Designing a minibinder against a Colletotrichum hydrophobin

This site on a Colletotrichum hydrophobin poses a problem of mixed chemistry. Valine, phenylalanine and proline offer nonpolar surface, but they sit among arginines, glutamines and loop backbone. A binder gains by covering the nonpolar groups, yet pays for every polar group it takes out of water without supplying a new partner. The structures and binding effects below, however plausible, are computed predictions and have not been measured.

Target sequence: MKFTAIIAAVFTIALSVKAADRVQCAGTIDTAPNKGRYEPSGSLTANLTQVACKSGNIDGALKGNQKCCISNDKGAFGAACTAAKFPSQFASGFKATFQPC

Starting binder, 87 residues: GKEFSREELLNYFRNKLELYFQKYQNEPTEENREMLEEAVDNILRAAKEYLKGRFEEKLEELKERFRKEMTEEAKERFLAELEAILQ

Modelled complex:
């Protein structure tokens, strides 16, 4: 009976697992007039999202060079996005923006 | 986890649509059209999640109107109507 109870608990936990979130760490412009828009090459978004996507997988089916993380821990992704270090070619005038994808 | 705010979503919608719309306008290949349609689908997925499934018929109408025209005016109309729904 103890094995049956354990199996039921595991099954219940699996049924309550939330579907993975689609999130990205967008590289966005932080100066007027295009504040908030994507960095045009897509390279900053790709870099930041890959660095932040530690508890998930990059969506391999998404076309273009924009990256999307299928994350099992949206909170950890968001924290990593906020803390990400930028490649030197994007040292100023850009910010990391946590958003869906 | 954090829920995305209305303002964060609107910024995302504009960013994604502007990027892929401009790419298709500059180079109207089938591949670039598919990327634009994928972007619209992803935008509407995020909108549906925020709205908790409400307004699905209206969102589908917005998608179809944009698909039929794909002009600057249709893009701006799509974004404006989507903003109005997200209240």
């Amino acid at each position: 009976m103890k094995f049956t109870a354990i199996i039921a608990a595991v099954f219940t936990i699996a049924l309550s697992v939330k579907a993975a979130d689609r999130v990205q760490c967008a590289g966005t412009i932080d100066t007027a007039p295009n504040k908030g828009r994507y960095e045009p090459s897509g390279s900053l978004t790709a870099n930041l999202t890959q660095v932040a996507c530690k508890s998930g997988n990059i969506d391999g089916a998404l076309k273009g060079n924009q990256k999307c993380c299928i994350s099992n821990d949206k909170g950890a992704f968001g924290a990593a996005c906020t803390a990400a270090k930028f490649p030197s070619q994007f040292a100023s005038g850009f910010k990391a923006t946590f958003q869906p994808c | 986890g954090k829920e995305f705010s209305r303002e964060e979503l609107l910024n995302y919608f504009r960013n994604k649509l502007e990027l892929y719309f401009q790419k298709y306008q500059n180079e109207p290949t089938e591949e670039n059209r598919e990327m634009l349609e994928e972007a619209v689908d992803n935008i509407l997925r995020a909108a549906k999640e925020y709205l908790k499934g409400r307004f699905e018929e209206k969102l589908e109408e917005l998608k179809e109107r944009f698909r039929k025209e794909m002009t600057e005016e249709a893009k701006e109309r799509f974004l404006a109507e989507l903003e109005a729904i997200l209240q």

The binder meets the target with its N-terminal loop and its first two helices. Each mutant is made from the current lead, initially the starting design, and compared with it. Target residues are marked as such, and all others belong to the binder.

K16I, in helix 1, ranks far worse. The lysine only grazes target Y38 and C101, yet with isoleucine there the binder can no longer be placed reliably. Such light contacts don't explain the loss, though a stiff, branched side chain may be a poor substitute for a long one with a charged tip.

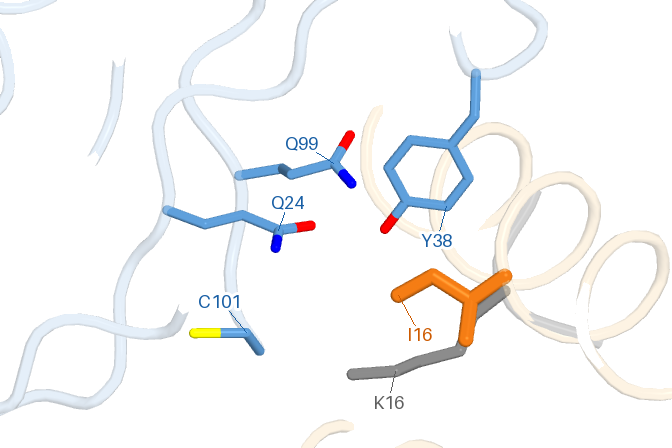
K16I laid onto the earlier pose near target Q24, Y38, Q99 and C101, with the old side chain gray, the new one orange and target residues blue. These views use one predicted model apiece and draw its polar contacts as dashes; some don't hold up in repeat predictions, and the text doesn't count them.

F4D, in the N-terminal loop, also ranks far worse. The phenylalanine lies against target V23, F98, Q99 and P100, while the mutant has no dependable binding mode. Aspartate is costly to strip of water and probably cannot replace a ring on this largely nonpolar patch.

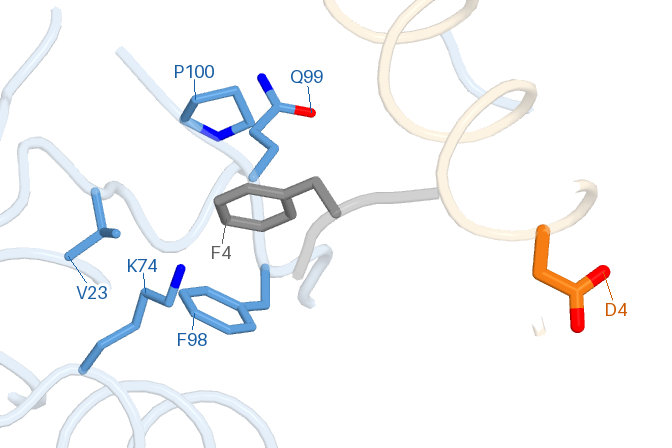
F4D superimposed on the earlier pose, with target V23, F98, Q99 and P100.

With F4T, the design again ranks far worse, and its placement is uncertain. Threonine is neutral, so charge alone cannot account for both results. The likelier common cause is the loss of the ring's broad surface.

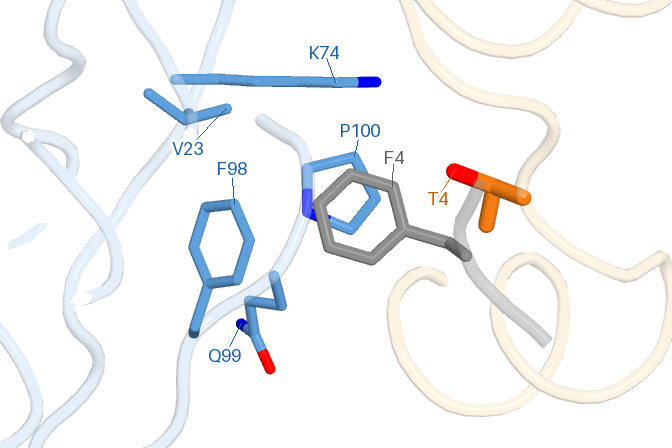
F4T beside target V23, F98, Q99 and P100.

Pairing N15Y with K16I in helix 1 ranks far worse. N15 hydrogen bonds to the backbone of target G36 and Y38, a job suited to a small amide, and the mutant yields no trustworthy complex. K16I is already damaging alone, so the tyrosine's share is unknown.

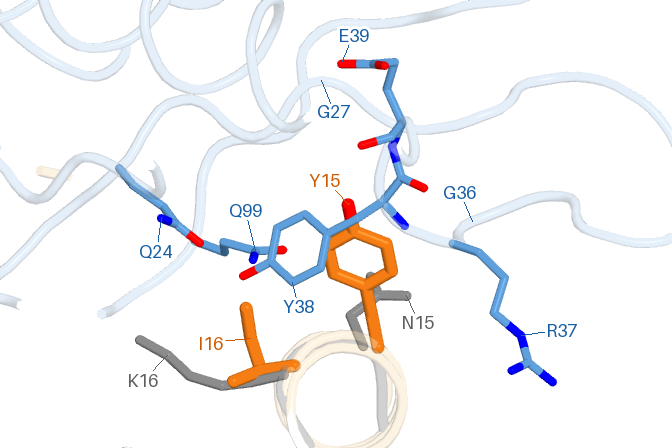
N15Y and K16I laid onto the earlier pose, near target Q24, G36, R37 and Y38.

E18F in helix 1, together with E38M, R45M and A46M in helix 2, ranks far worse. In the lead, E18 forms a salt bridge with target R37, while E38, R45 and A46 rest against target L62, R22 and P100 respectively. The mutant has no clear docking position. Lost charges or crowding at position 46 could be responsible.

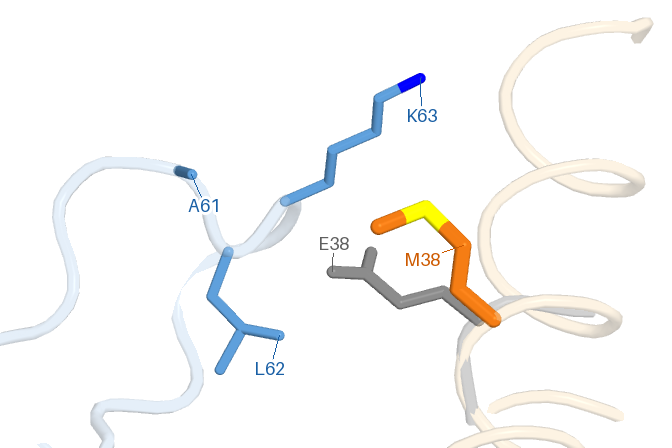
E38M on the earlier pose, next to target A61, L62 and K63.

R45Q alone ranks far worse. R45 lies against target R22, so removing its charge might be expected to relieve repulsion, but the modelled complex becomes unreliable instead. Arginines can stack their flat guanidinium groups, and that contact may outweigh the repulsion.

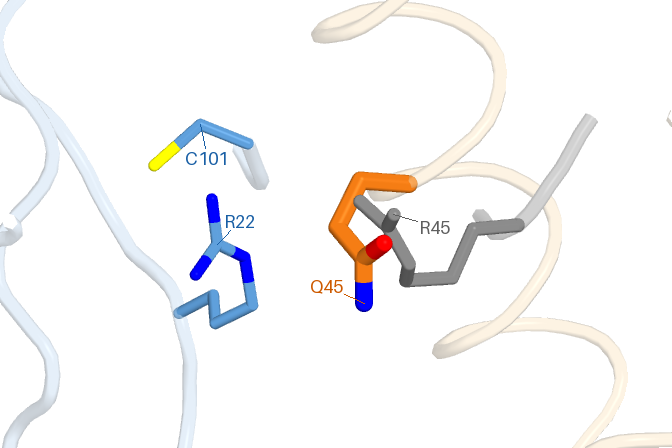
R45Q with target R22 and C101.

The mutant carrying N15Y, K16L and L19S in helix 1 and E38R in helix 2 ranks far worse. It replaces the amide that bonds to the target's backbone, the lysine next to it, the leucine against target Y38 and Q66, and the glutamate against target L62. No convincing arrangement emerges, and the blame cannot be divided.

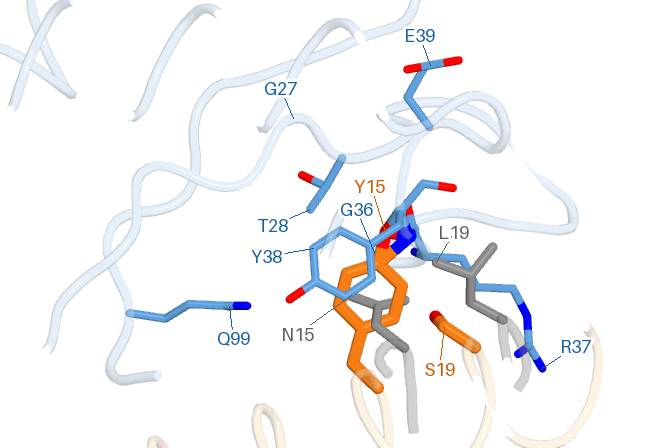
N15Y and L19S near target G36, R37 and Y38.

N42Q, in helix 2, ranks far better and becomes the current lead. Asparagine only skims target R22, L62 and C101, whereas glutamine, one methylene longer, settles against target C101. New hydrogen bonds appear elsewhere, from Y12 to the backbone of target P100, from K16 to target Q24, and from the M35 backbone to target Q66, although Y12 loses contact with target C101. The extra reach seems to help seat both helices.

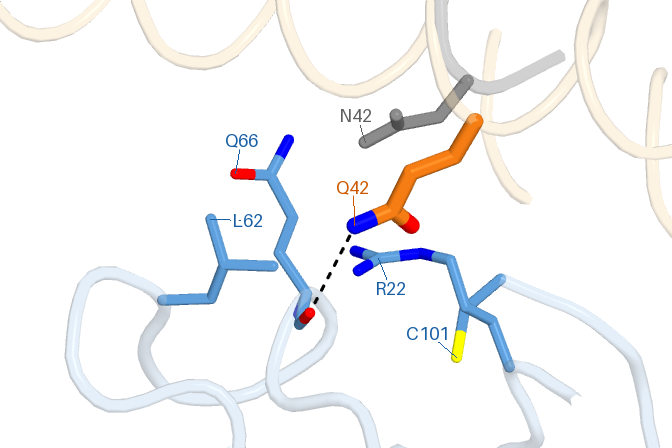
N42Q among target R22, L62, Q66 and C101.

Y20H in helix 1 with A39F in helix 2 ranks worse. Histidine keeps little of the tyrosine's contact with target Q66, and phenylalanine finds no lasting partner where alanine brushed that same residue. The M35 backbone also loses its hydrogen bond there. A looser fit around target Q66 may be the cost, despite new contacts with target V23 and G64.

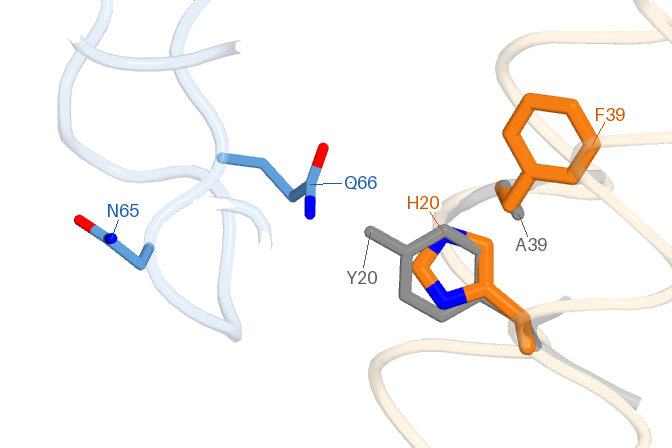
Y20H and A39F beside target N65 and Q66.

Combining Y12M in helix 1 with M35H, A39E and A46T in helix 2 ranks far worse. Methionine still covers target Q99 and P100 but lacks the tyrosine's hydrogen bond, and position 35 trades its backbone bond to target Q66 for a glancing contact with target K63. Contacts at positions 39 and 46 change little. The lost bonds may contribute, but no mutation is isolated.

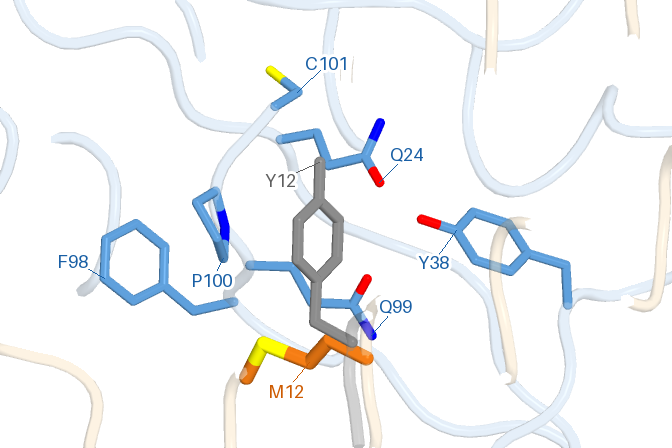
Y12M with target Y38, Q99, P100 and C101.

G1K, at the N-terminus, ranks about the same and is not kept. Glycine and lysine both just brush target K74, so the added side chain appears to have little to do.

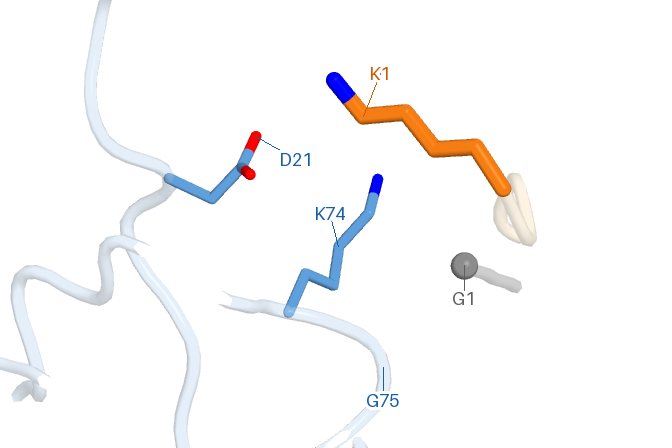
G1K near target D21, K74 and G75.

Q42R ranks worse. Arginine leaves target C101 for target R22, bringing like charges together. The hydrogen bonds from Y12 to target P100 and from K16 to target Q24 disappear, as does the contact of A46 with target P100. Taken with the asparagine result, this suggests that position 42 suits a neutral side chain of intermediate length.

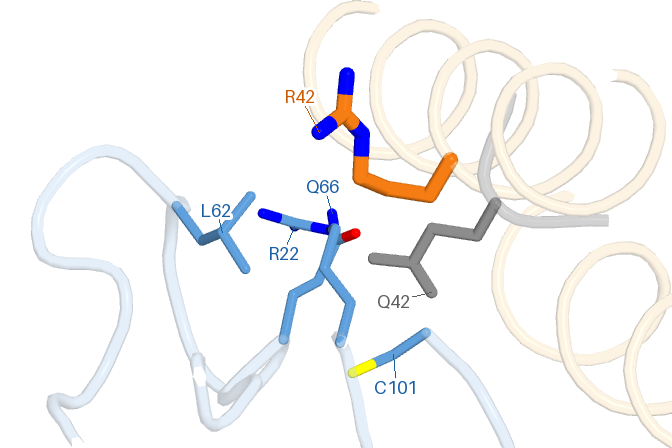
Q42R among target R22, L62, Q66 and C101.

Two loop mutations, K2Y and K52G, together rank better, and both are carried forward. Tyrosine keeps the lysine's backbone hydrogen bond to target K74 and its contact with target F98, while position 52 makes no persistent contact in either form. Binder K23 also gains a hydrogen bond to the backbone of target P40. An aromatic neighbor may suit target F98, or glycine may ease the binder's loop, and this pair cannot separate the two.

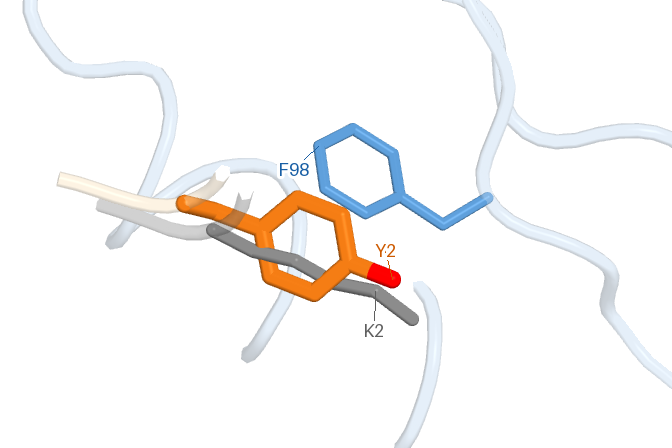
K2Y next to target F98.

F4K with Y12F ranks worse. K4 hydrogen bonds to the backbone of target F98 and still touches target Q99, but gives up the ring's packing against target F98 and P100. F12 stays on target Q99 and P100 without the hydroxyl's bond. L9 also leaves target P100, and Y2 loses its bond to target K74. Given the earlier results at position 4, the lysine is the likelier culprit.

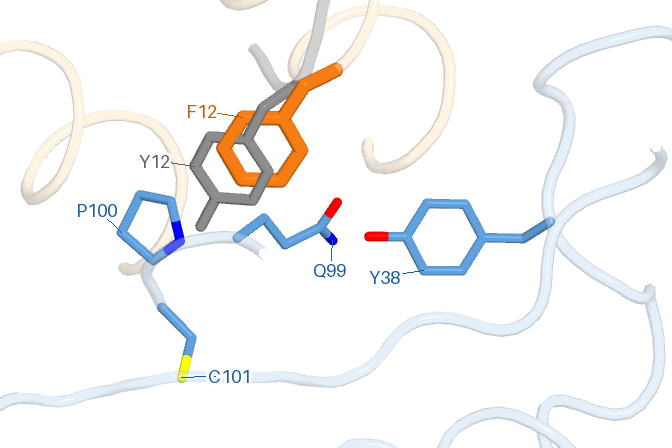
Y12F with target Y38, Q99, P100 and C101.

Made together, F4L, N15H, K16L and Y20S rank far worse. The original residues cover target F98 through P100, hydrogen bond to target G36 and Q24, and lean on target Y38 and Q66. With all four replaced, the binder's position is too uncertain for new contacts to be read.

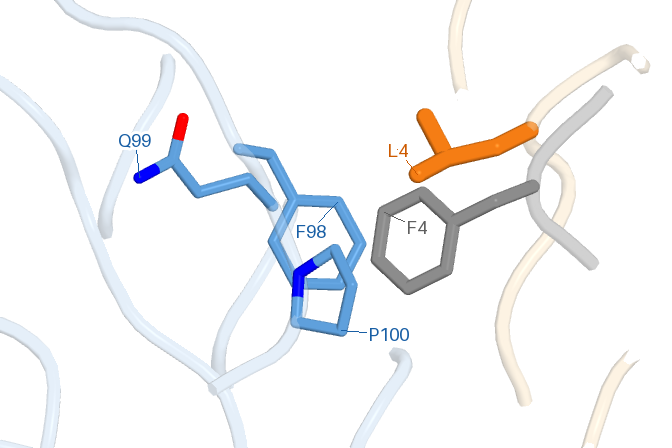
F4L laid onto the earlier pose, with target F98, Q99 and P100.

M35E leaves the ranking essentially unchanged, so the current lead stays. Methionine's packing against target Q66 gives way to a hydrogen bond from the binder's backbone, which needs no particular side chain. Meanwhile K23 loses its bond to target P40 and E34 its salt bridge with target K63, so gains and losses may cancel.

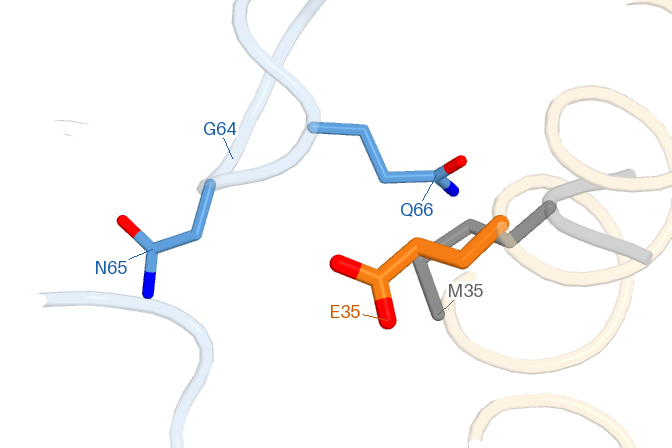
M35E beside target G64, N65 and Q66.

Y12F, E18D and Q25K in helix 1, plus M35E, rank better, and all four enter the current lead. D18 forms a salt bridge with target R37, which E18 no longer held in the preceding lead. F12 remains on target Q99 and P100, the E35 backbone bonds to target Q66, and position 25 still has no stable partner. F4 regains target V23 and K16 adds hydrogen bonds to target Y38 and the backbone of target N65, while the links to target P40 and K63 go. The new salt bridge is a plausible contributor, but it is not tested alone. The hydroxyl at position 12 is evidently dispensable in this setting.

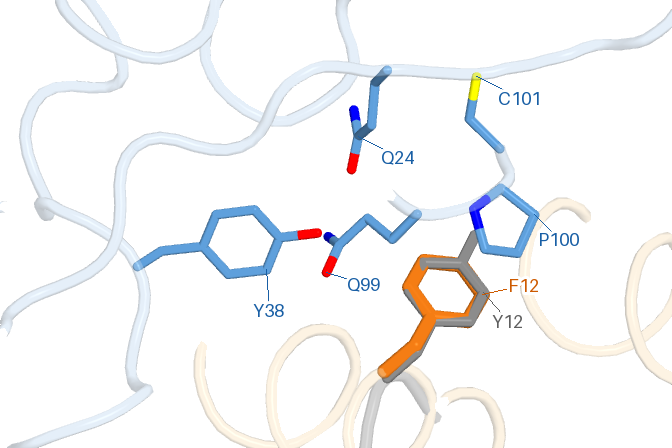
Y12F near target Q24, Y38, Q99, P100 and C101.

K16L with Y20N ranks worse. In the lead, K16 hydrogen bonds to target Q24, Y38 and Q66 and to the backbone of target N65. Leucine has no side-chain donor and makes only faint contacts. N20 also loses the tyrosine's hold on target N65 and Q66, so both mutations withdraw contacts from the same polar region.

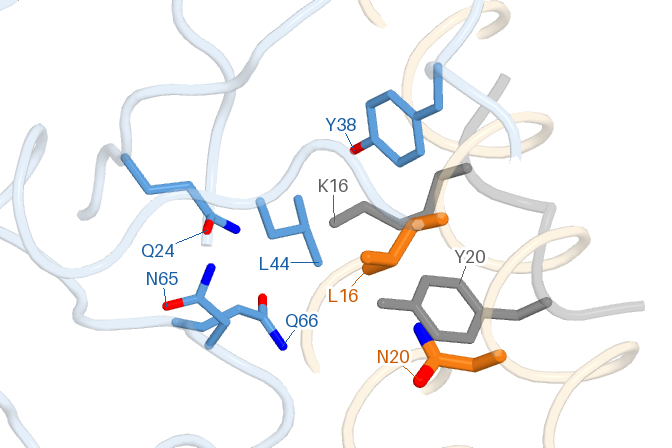
K16L and Y20N with target Q24, Y38, L44, N65 and Q66.

On its own, K16L ranks far worse. Leucine rests against target Y38, but the lysine's hydrogen bonds are gone, L19 and Y20 come away from target N65, and E38 leaves target Q66. The ammonium group probably organizes this region, which also fits the isoleucine result. The contacts don't clearly explain why the loss is milder alongside Y20N.

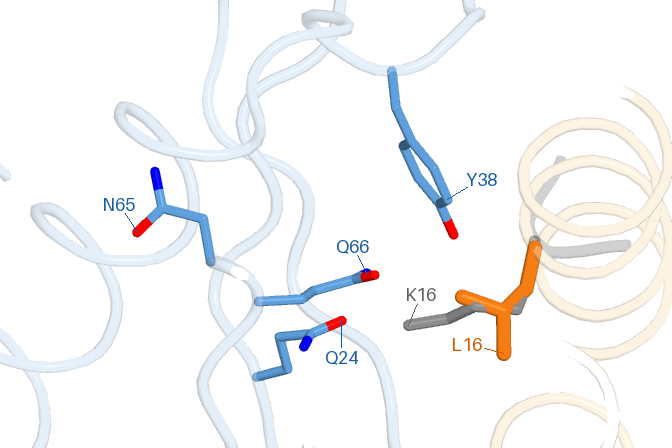
K16L among target Q24, Y38, N65 and Q66.

The best design overall carries K2Y, Y12F, E18D, Q25K, M35E, N42Q and K52G. It ranks far better than the start, and its interface is predicted with confidence.

Final sequence: GYEFSREELLNFFRNKLDLYFQKYKNEPTEENREELEEAVDQILRAAKEYLGGRFEEKLEELKERFRKEMTEEAKERFLAELEAILQ

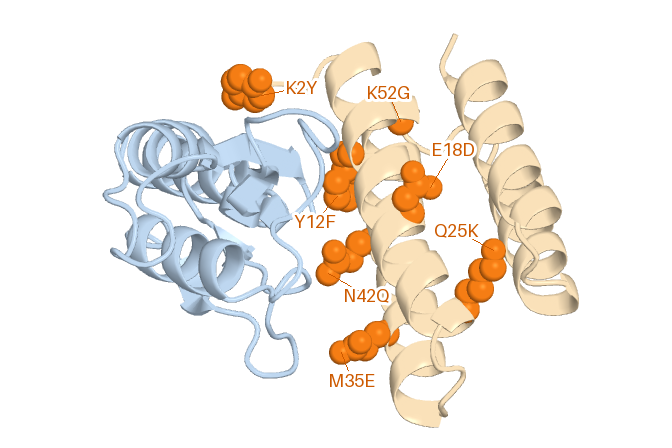
The whole final complex, with the target pale blue, the binder pale orange and the side chains that differ from the start as orange spheres.

Against this target, the predictions favor nonpolar cover over target V23, F98 and P100. That means phenylalanine at binder position 4, supported by L9, A46 and aromatic rings at positions 2 and 12. Beside that patch they favor polar side chains with suitable reach: lysine at 16 to donate hydrogen bonds among target Q24, Y38, N65 and Q66, and glutamine at 42, which in the final model touches target C101 and bonds to target Q66. Arginine is preferred at 45, where it lies against target R22 and bonds to the backbone of target C101.

With less certainty, because the evidence comes from combined mutations, the predictions favor a small amide at 15 for the backbone of target G36, aspartate at 18 for target R37, and leucine and tyrosine at 19 and 20 against target Y38, N65 and Q66. They disfavor small polar or charged residues at 4, aliphatic ones at 16, a shorter amide or an arginine at 42, and replacing R45 merely because it sits beside a like charge.